Edits to an antibody Fv modelled against an IS30-like HTH domain

Target, a transposase IS30-like HTH domain-containing protein from Eubacteriales: MENKEKKTKHTRLKYADRIEIQRLIEEGCTKTEIAEKIGVHFSTIYREIIRGGTPYSADEAQRRLTGE

Starting Fv: VH: EVQLVESGAEVKKPGASVKVSCKASGYTFTRHSIHWVRQAPGQRLEWMGWIFSLAGTPKYSQKFQDRVTITRDTSASTAYMELSSLRSEDTAIYYCARLDVYYLDFFSNSLVKSLAYWGQGTLVTVSS VL: QSALTQPASVSGSPGQSITISCTGTSSDIGRYGGISWFQQHPGKAPKLMLYDVTHRASGVSSRFSGSKSGNTASLTISGLQAEDEADYYCSSDPKGGIPVFGGGTKLTVL

Modelled complex:
């Protein structure tokens, strides 16, 4: 019963989201906190961080769209 | 080889401003933020603020937020820290440092980071 | 409160082991487990020695090791050498990307 309008979004991450993800990583947010702030399921953040490399790069993640 | 090279020492009068540069090389500038830390003579390290290099978004220490401006120029791979309304207690060595995120454990919720690379420091002396 | 407490000084003889402590609160140290240690020689920039409590930075001798128990992190230097004489700072980053530094410990090698 209770999917709120801000619960999760199932849309693809956009470049603006990836910039924000990189910023939140560098601020020391946990993966769970990043998922909450972006508004996606935490599994989305886990997969995204893998896509962005080490250290996470929004530009690299955007370029690599094959591992969604 | 990662390097951060800061601008030269400066002598300023009270009330003036100083702008210190930090030129980065050996890595892609936008993949790492830059932090600014100062150390007055005989004193501890004191964090001043940082800049998210990719978007140019700064964050400041509460102590300095009214007087510090941190910026960057992506095309020059350079970060800048400007401190205004200088006082004698602002006499210090000003360091830039690159933030590294060390590992992304697939199962770990936490992310590890530290200030891995430091500039050589810029001495700013504020005297009448 | 965002202070990390270190002893002002420690000393040891060449070849001995010494330990430098760094004590904070659970919000400073216990939450992340991520403590860094920096070495600073006079007139030089800080150098990262350890991160994430136990991990040595690239090129750092295995004589440097780290541990944490509760809200206290420790840096241990074994086989003490004259060039280890320096100031040592611990640092944590409990929230918001804001590093918290200890007050520093002067290590003297006698």
């Amino acid at each position: 019963m209770e999917n709120k309008e801000k619960k999760t979004k199932h849309t693809r991450l956009k470049y603006a989201d990836r910039i924000e993800i990189q910023r939140l990583i560098e601020e020391g947010c946990t993966k769970t906190e990043i998922a909450e702030k972006i508004g996606v399921h935490f599994s989305t953040i886990y997969r995204e961080i893998i896509r962005g490399g080490t250290p996470y790069s929004a530009d690299e993640a955007q370029r690599r769209l094959t591992g969604e | 080889e990662v390097q951060l090279v800061e601008s030269g020492a400066e002598v300023k009068k009270p009330g003036a401003s100083v702008k210190v540069s930090c030129k980065a090389s050996g890595y892609t500038f936008t993949r790492h933020s830059i932090h600014w830390v100062r150390q007055a003579p005989g004193q501890r390290l004191e964090w001043m603020g940082w800049i998210f290099s990719l978007a140019g978004t700064p964050k400041y220490s509460q102590k300095f937020q009214d007087r510090v401006t941190i910026t960057r120029d992506t095309s020059a791979s350079t970060a800048y820290m400007e401190l205004s309304s200088l006082r004698s207690e602002d006499t210090a060595i000003y360091y830039c440092a690159r933030l590294d995120v060390y590992y992304l454990d697939f199962f770990s919720n936490s992310l590890v980071k530290s200030l891995a690379y430091w500039g050589q420091g810029t001495l700013v002396t504020v005297s009448s | 409160q965002s202070a990390l407490t270190q002893p002002a000084s420690v000393s040891g003889s060449p070849g001995q082991s010494i330990t430098i402590s760094c004590t904070g609160t659970s919000s400073d140290i216990g939450r992340y487990g991520g403590i860094s240690w920096f070495q600073q020689h006079p007139g030089k920039a800080p150098k990262l020695m350890l991160y994430d409590v136990t991990h040595r930075a690239s090129g750092v001798s295995s004589r440097f090791s780290g541990s944490k128990s509760g809200n206290t992190a420790s840096l241990t230097i074994s086989g003490l050498q004259a060039e280890d004489e320096a100031d040592y700072y611990c640092s944590s980053d409990p929230k918001g990307g804001i590093p918290v530094f200890g007050g520093g410990t002067k290590l003297t090698v006698l």

The site spans target I19 to E27, a helical stretch mixing hydrophobic and polar side chains, and continues through T30, K31 and T32 to I50, P55 and S57. Antibody residues carry VH or VL and are numbered sequentially along each chain. All structures and outcomes here are computed, and none comes from experiment. Each candidate is built on the best design so far, the baseline.

1. VH F107Y/L111D alters CDR-H3, where VH F107 grazes target Y46 and VH L111 packs against target I25. The predicted loss is large, and no reliable pose emerges. Placing a carboxylate beside an isoleucine is plausibly costly, though the tyrosine may contribute.

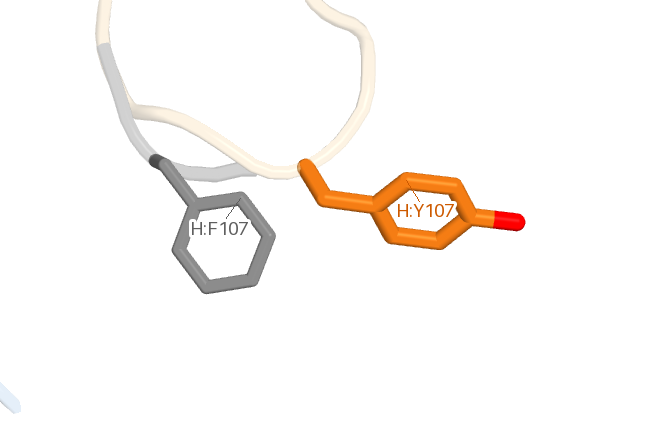
VH F107Y laid onto the baseline pose, with no target residue near enough to draw; close-ups show old side chains gray, new ones orange and target residues blue. Throughout, dashed lines are the polar contacts of just the one model drawn; only those that persist from model to model count as bonds in the text.

2. VH S33N/K59E replaces a CDR-H1 serine that brushes target E26 and a CDR-H2 lysine that brushes target E27. The candidate is far inferior by the score and cannot be placed confidently. Reversing the charge beside a glutamate may cause repulsion, and asparagine may crowd the serine's space.

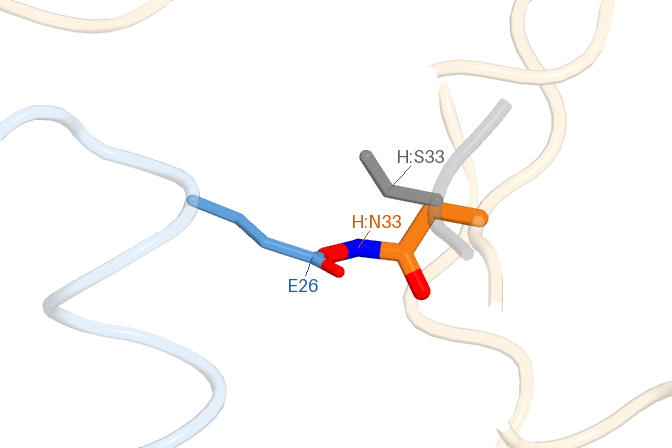
VH S33N with target E26.

3. VH S33M/Y103R changes the same serine near target E26 and a CDR-H3 tyrosine that has no stable target contact. It underperforms badly in silico, again without a dependable pose. Methionine may suit the acidic neighbor poorly, or arginine may disturb the loop.

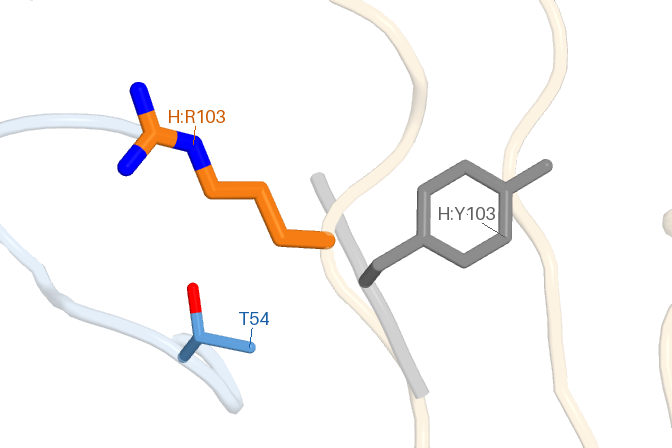
VH Y103R with target T54.

4. VH W50N/F52W edits the aromatics of CDR-H2: VH W50 lies against target E26 and E27, and VH F52 against target I19, Q22, R23 and E26. The modelled interaction gets much weaker, leaving the pose uncertain. Shrinking one side chain while enlarging the other probably spoils their fit along the helix.

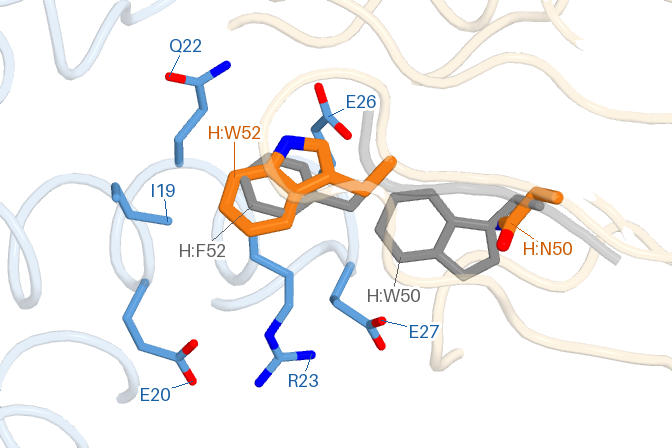
VH W50N/F52W with target I19, E20, Q22, R23, E26 and E27.

5. VH L111F with VL G96K replaces the leucine on target I25 and a CDR-L3 glycine that only skims target E27. The predicted effect is positive, and this becomes the baseline. VH F111 reaches target I25, K31 and I49, while VL K96 lies along target E27, G28 and C29 and forms a salt bridge with target E33. VH H32 loses contact with target P55. Fuller hydrophobic packing and charge complementarity could both help, but their shares are unresolved.

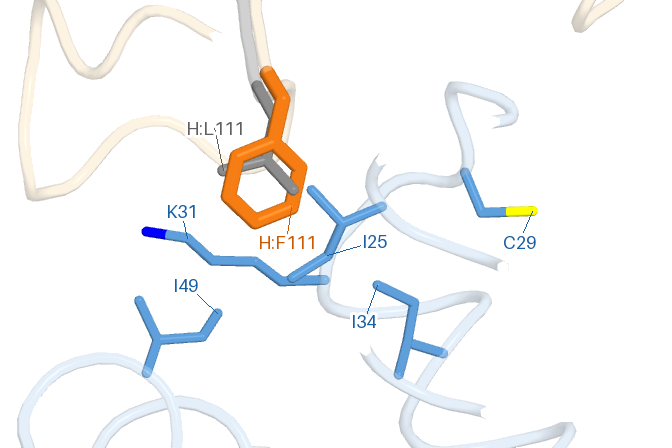
VH L111F with target I25, C29, K31, I34 and I49.

6. VH Y103F/F107P again edits CDR-H3. In the new baseline, VH Y103 packs against target I49, T54 and P55 and hydrogen-bonds to the backbone of target Y56, while VH F107 rests on target Y46. A large predicted loss follows. VH F103 keeps only target I49, VH P107 has no lasting contact, and VL K96 stops packing on target E27, although VH H32 regains target P55. The missing hydroxyl may matter, as may proline's restriction of the loop backbone.

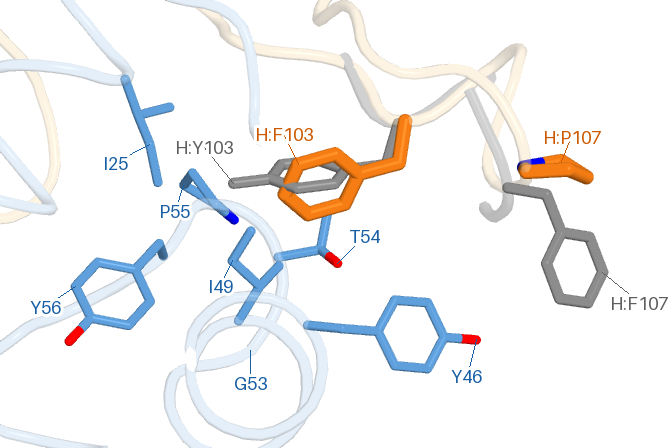
VH Y103F/F107P with target I25, Y46, I49, G53, T54, P55 and Y56.

7. VH Y103H/S108N changes that tyrosine and a CDR-H3 serine with a backbone hydrogen bond to target K31. The score is essentially unchanged, and the baseline stays. VH H103 only grazes target K31, I49 and T54, VH N108 preserves the backbone bond, and VH K113 gains one to the backbone of target E26. The tyrosine's contacts thus appear dispensable here, which shifts suspicion in candidate 6 toward the proline.

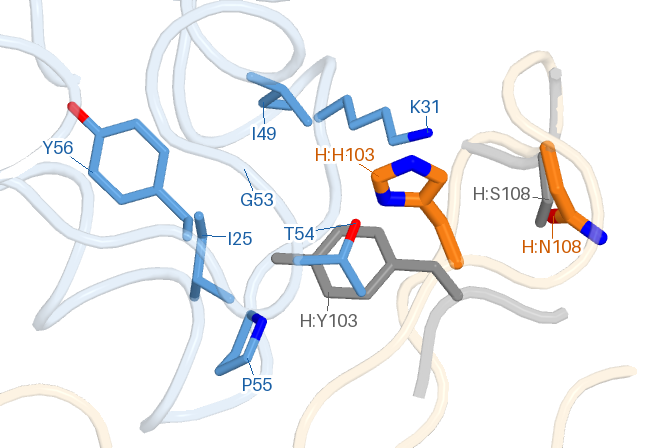
VH Y103H/S108N with target I25, K31, I49, G53, T54, P55 and Y56.

8. VH P58A/D105G alters residues in CDR-H2 and CDR-H3, neither of which holds a steady target contact in the baseline. The candidate outperforms it in silico, and both edits are carried forward. VH A58 remains out of contact and VH G105 just brushes target K31. VH K113 gains a hydrogen bond to the backbone of target E27, while VH N109 stops packing on target T30. These contacts explain little; freer loops or one less negative charge might be responsible.

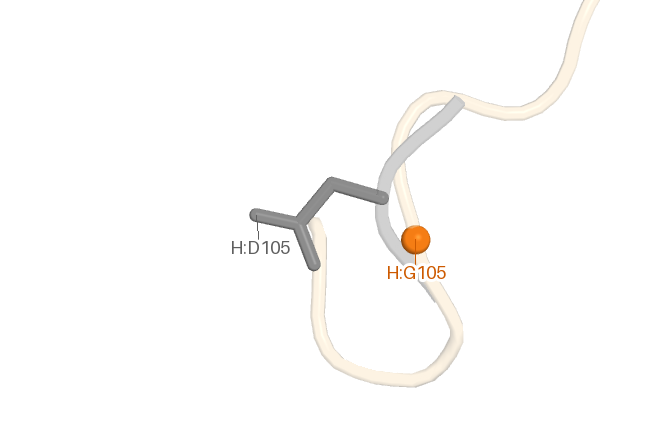
VH D105G, with no target residue near enough to draw.

9. VH R31K/K113Y replaces a CDR-H1 arginine resting on target S57 and the CDR-H3 lysine that packs on target G28 and bonds to the backbone of target E27. The predicted effect is neutral, so neither edit is kept. Both packing contacts persist, and VH Y113 bonds to the backbone of target I25 instead. VL K96 trades its salt bridge for a backbone hydrogen bond with target E27. The new interactions may roughly offset the old.

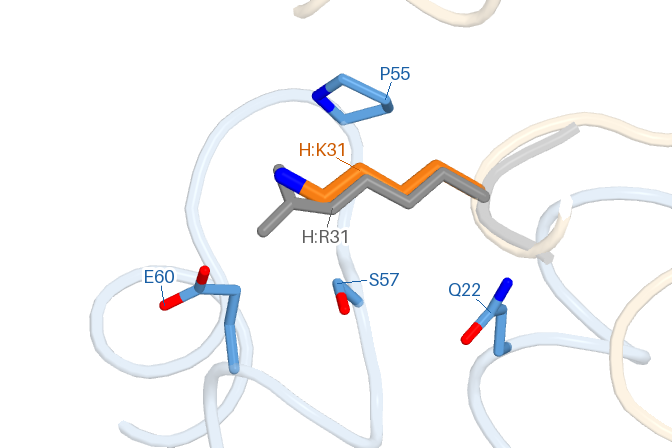
VH R31K with target Q22, P55, S57 and E60.

10. VH F106M/F111L removes CDR-H3 rings, the first packed on target Y46 and I50, the second on target I25, K31 and I49. The modelled interaction gets weaker. VH M106 keeps target I50 and adds a backbone hydrogen bond to target K31, but VH L111 touches only target G28. VH Y103 shifts toward target I25, C29 and K31, and VH N109 loses its backbone pairing with target K31. The loop seems to rearrange around the space the rings vacate.

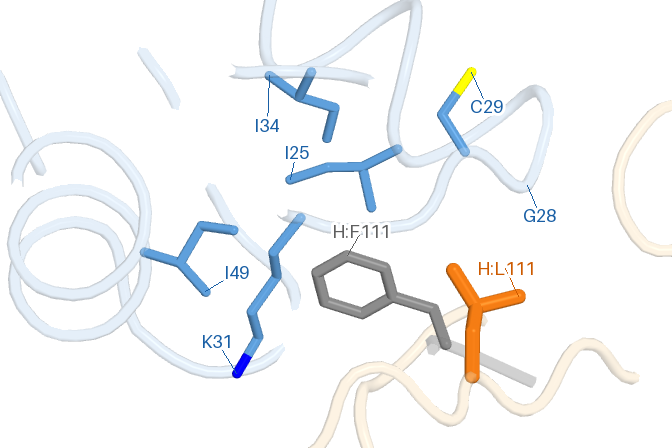
VH F111L with target I25, G28, C29, K31, I34 and I49.

11. VH T57G/F106S trims a CDR-H2 threonine that skims target R23 and the phenylalanine on target Y46 and I50. The candidate ties with the baseline in silico and is not adopted. VH G57 has no steady contact, VH S106 grazes target K31 and Y46, and VH S33 loses a backbone hydrogen bond to target E26. The ring at VH 106 appears optional, making VH F111L the likelier liability in candidate 10.

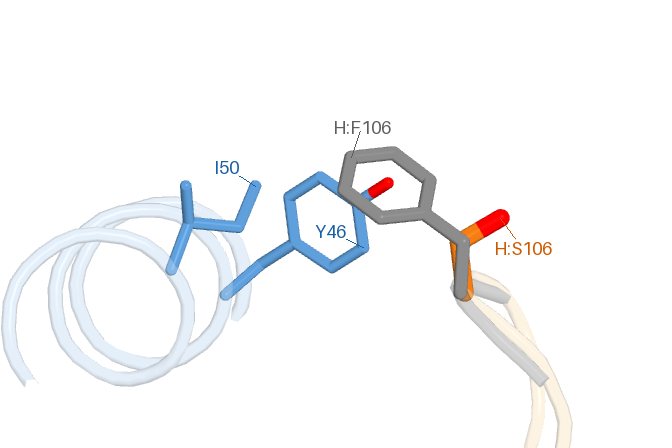
VH F106S with target Y46 and I50.

12. VH F52L/F107L puts leucine in place of the ring spanning target I19, Q22, R23 and E26 and the ring now lightly touching target Y46. The predicted effect is strongly negative. VH L52 retains only target R23, VH L107 makes no stable contact, and VH K113 exchanges its bond to target E27 for packing on target E26. Leucine probably covers too little of the helix, though VH F107 may also support its own loop.

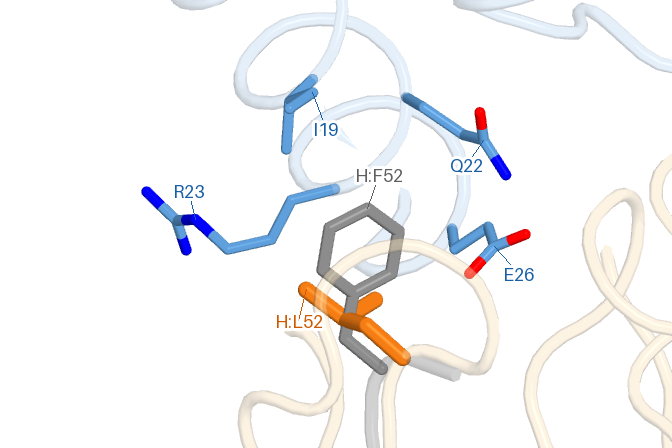
VH F52L with target I19, Q22, R23 and E26.

13. VH R31Y with VL G97Y changes the arginine on target S57 and a CDR-L3 glycine whose backbone pairs with that of target E27. The result is inferior by the score. Both contacts survive and VL Y97 adds packing on target E27, but VH K113 loses its bond there. The contacts offer no clear explanation; lost positive charge or glycine flexibility could be involved.

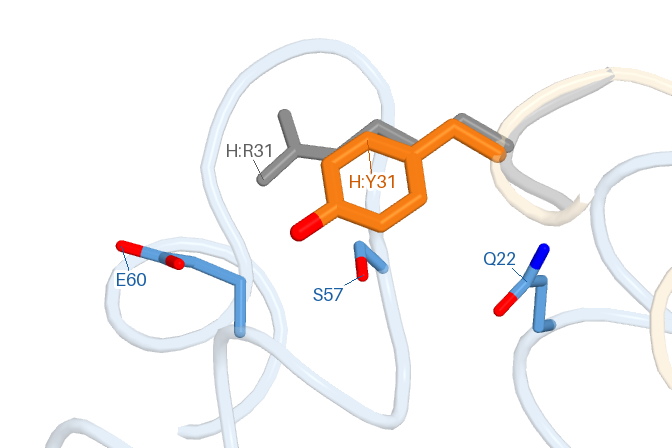
VH R31Y with target Q22, S57 and E60.

14. VH S110D/F111Y edits a CDR-H3 serine grazing target T30 and the phenylalanine on target I25, K31 and I49. It brings a predicted loss. VH D110 still grazes target T30, VH Y111 keeps only target I25, and the bond from VH K113 to target E27 disappears. A hydroxyl may fit this largely nonpolar patch poorly, and the added acid may also cost something.

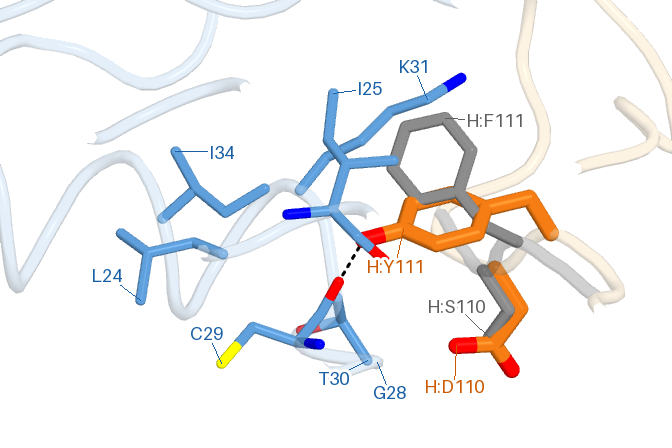
VH S110D/F111Y with target L24, I25, G28, C29, T30, K31 and I34.

15. VH L54R with VL K96L replaces the CDR-H2 leucine on target I19 and the lysine that follows target E27 to C29 and pairs with target E33. The candidate underperforms by a wide margin in silico. VH R54 keeps target I19 and forms a salt bridge with target D59, whereas VL L96 makes only a backbone hydrogen bond with target E27. VH S33 loses its backbone bond to target E26, where VH K113 now packs. The new ion pair apparently cannot offset losing the lysine's contacts or placing charge beside an isoleucine.

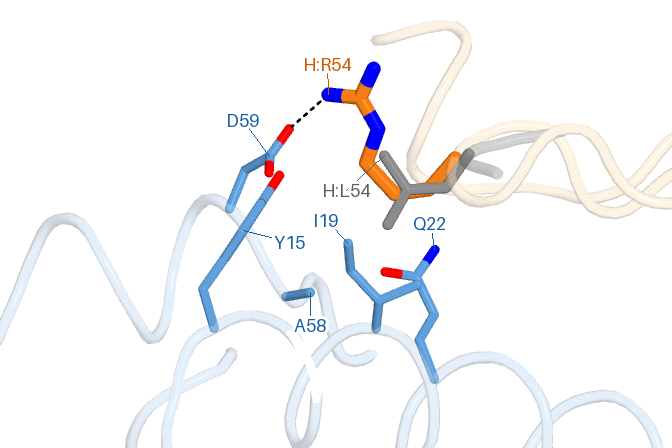
VH L54R with target Y15, I19, Q22, A58 and D59.

16. VH F52Y/F106R changes the ring on target I19, Q22, R23 and E26 and the ring on target Y46 and I50. The modelled interaction weakens. VH Y52 hydrogen-bonds to the backbone of target I19 but loses target E26, and VH R106 swaps its packing for a backbone bond to target K31. Since serine is tolerated at VH 106, the hydroxyl displacing the VH 52 ring is a reasonable suspect, though arginine is not cleared.

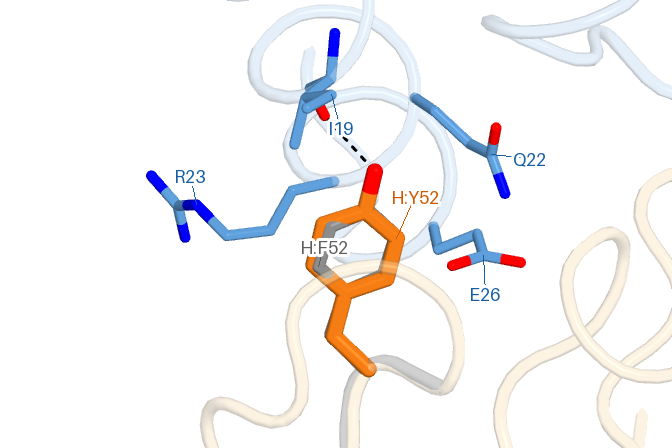
VH F52Y with target I19, Q22, R23 and E26.

The best design overall is candidate 8, carrying VH P58A/D105G/L111F and VL G96K. It is far superior to the start by the score, and its interface is predicted with confidence.

Its sequence: VH: EVQLVESGAEVKKPGASVKVSCKASGYTFTRHSIHWVRQAPGQRLEWMGWIFSLAGTAKYSQKFQDRVTITRDTSASTAYMELSSLRSEDTAIYYCARLDVYYLGFFSNSFVKSLAYWGQGTLVTVSS VL: QSALTQPASVSGSPGQSITISCTGTSSDIGRYGGISWFQQHPGKAPKLMLYDVTHRASGVSSRFSGSKSGNTASLTISGLQAEDEADYYCSSDPKKGIPVFGGGTKLTVL

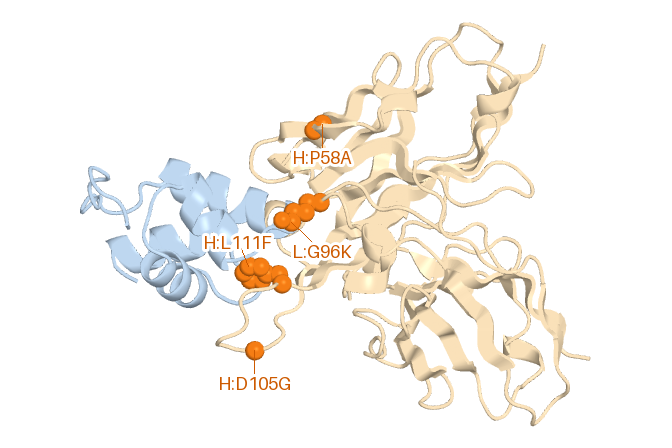
The whole final complex, with the target pale blue, the binder pale orange and side chains that differ from the start as orange spheres.

The predictions favor aromatic packing in two areas: VH W50 and F52 along the helix from target I19 to E27, and VH F111 against target I25, K31 and I49. Target acids are met by VH S33 at E26, VH K59 at E27 and VL K96 at E33, although that last salt bridge can go without a net predicted loss. VH S108, VH N109 and VL G97 hydrogen-bond to the target largely through backbone atoms. VH 31, 103, 106 and 113 each accept at least one substitution, and the favored design has small residues at VH 58 and 105.

Because every edit comes paired, the cautions are provisional. The models argue against replacing phenylalanine at VH 52 or 111, even with tyrosine, and against replacing VH F107, despite its light contact. They also disfavor enlarging VH S33, adding acidic residues at the interface and removing the lysine at VL 96. An extra hydrogen bond or salt bridge does not by itself secure a predicted gain.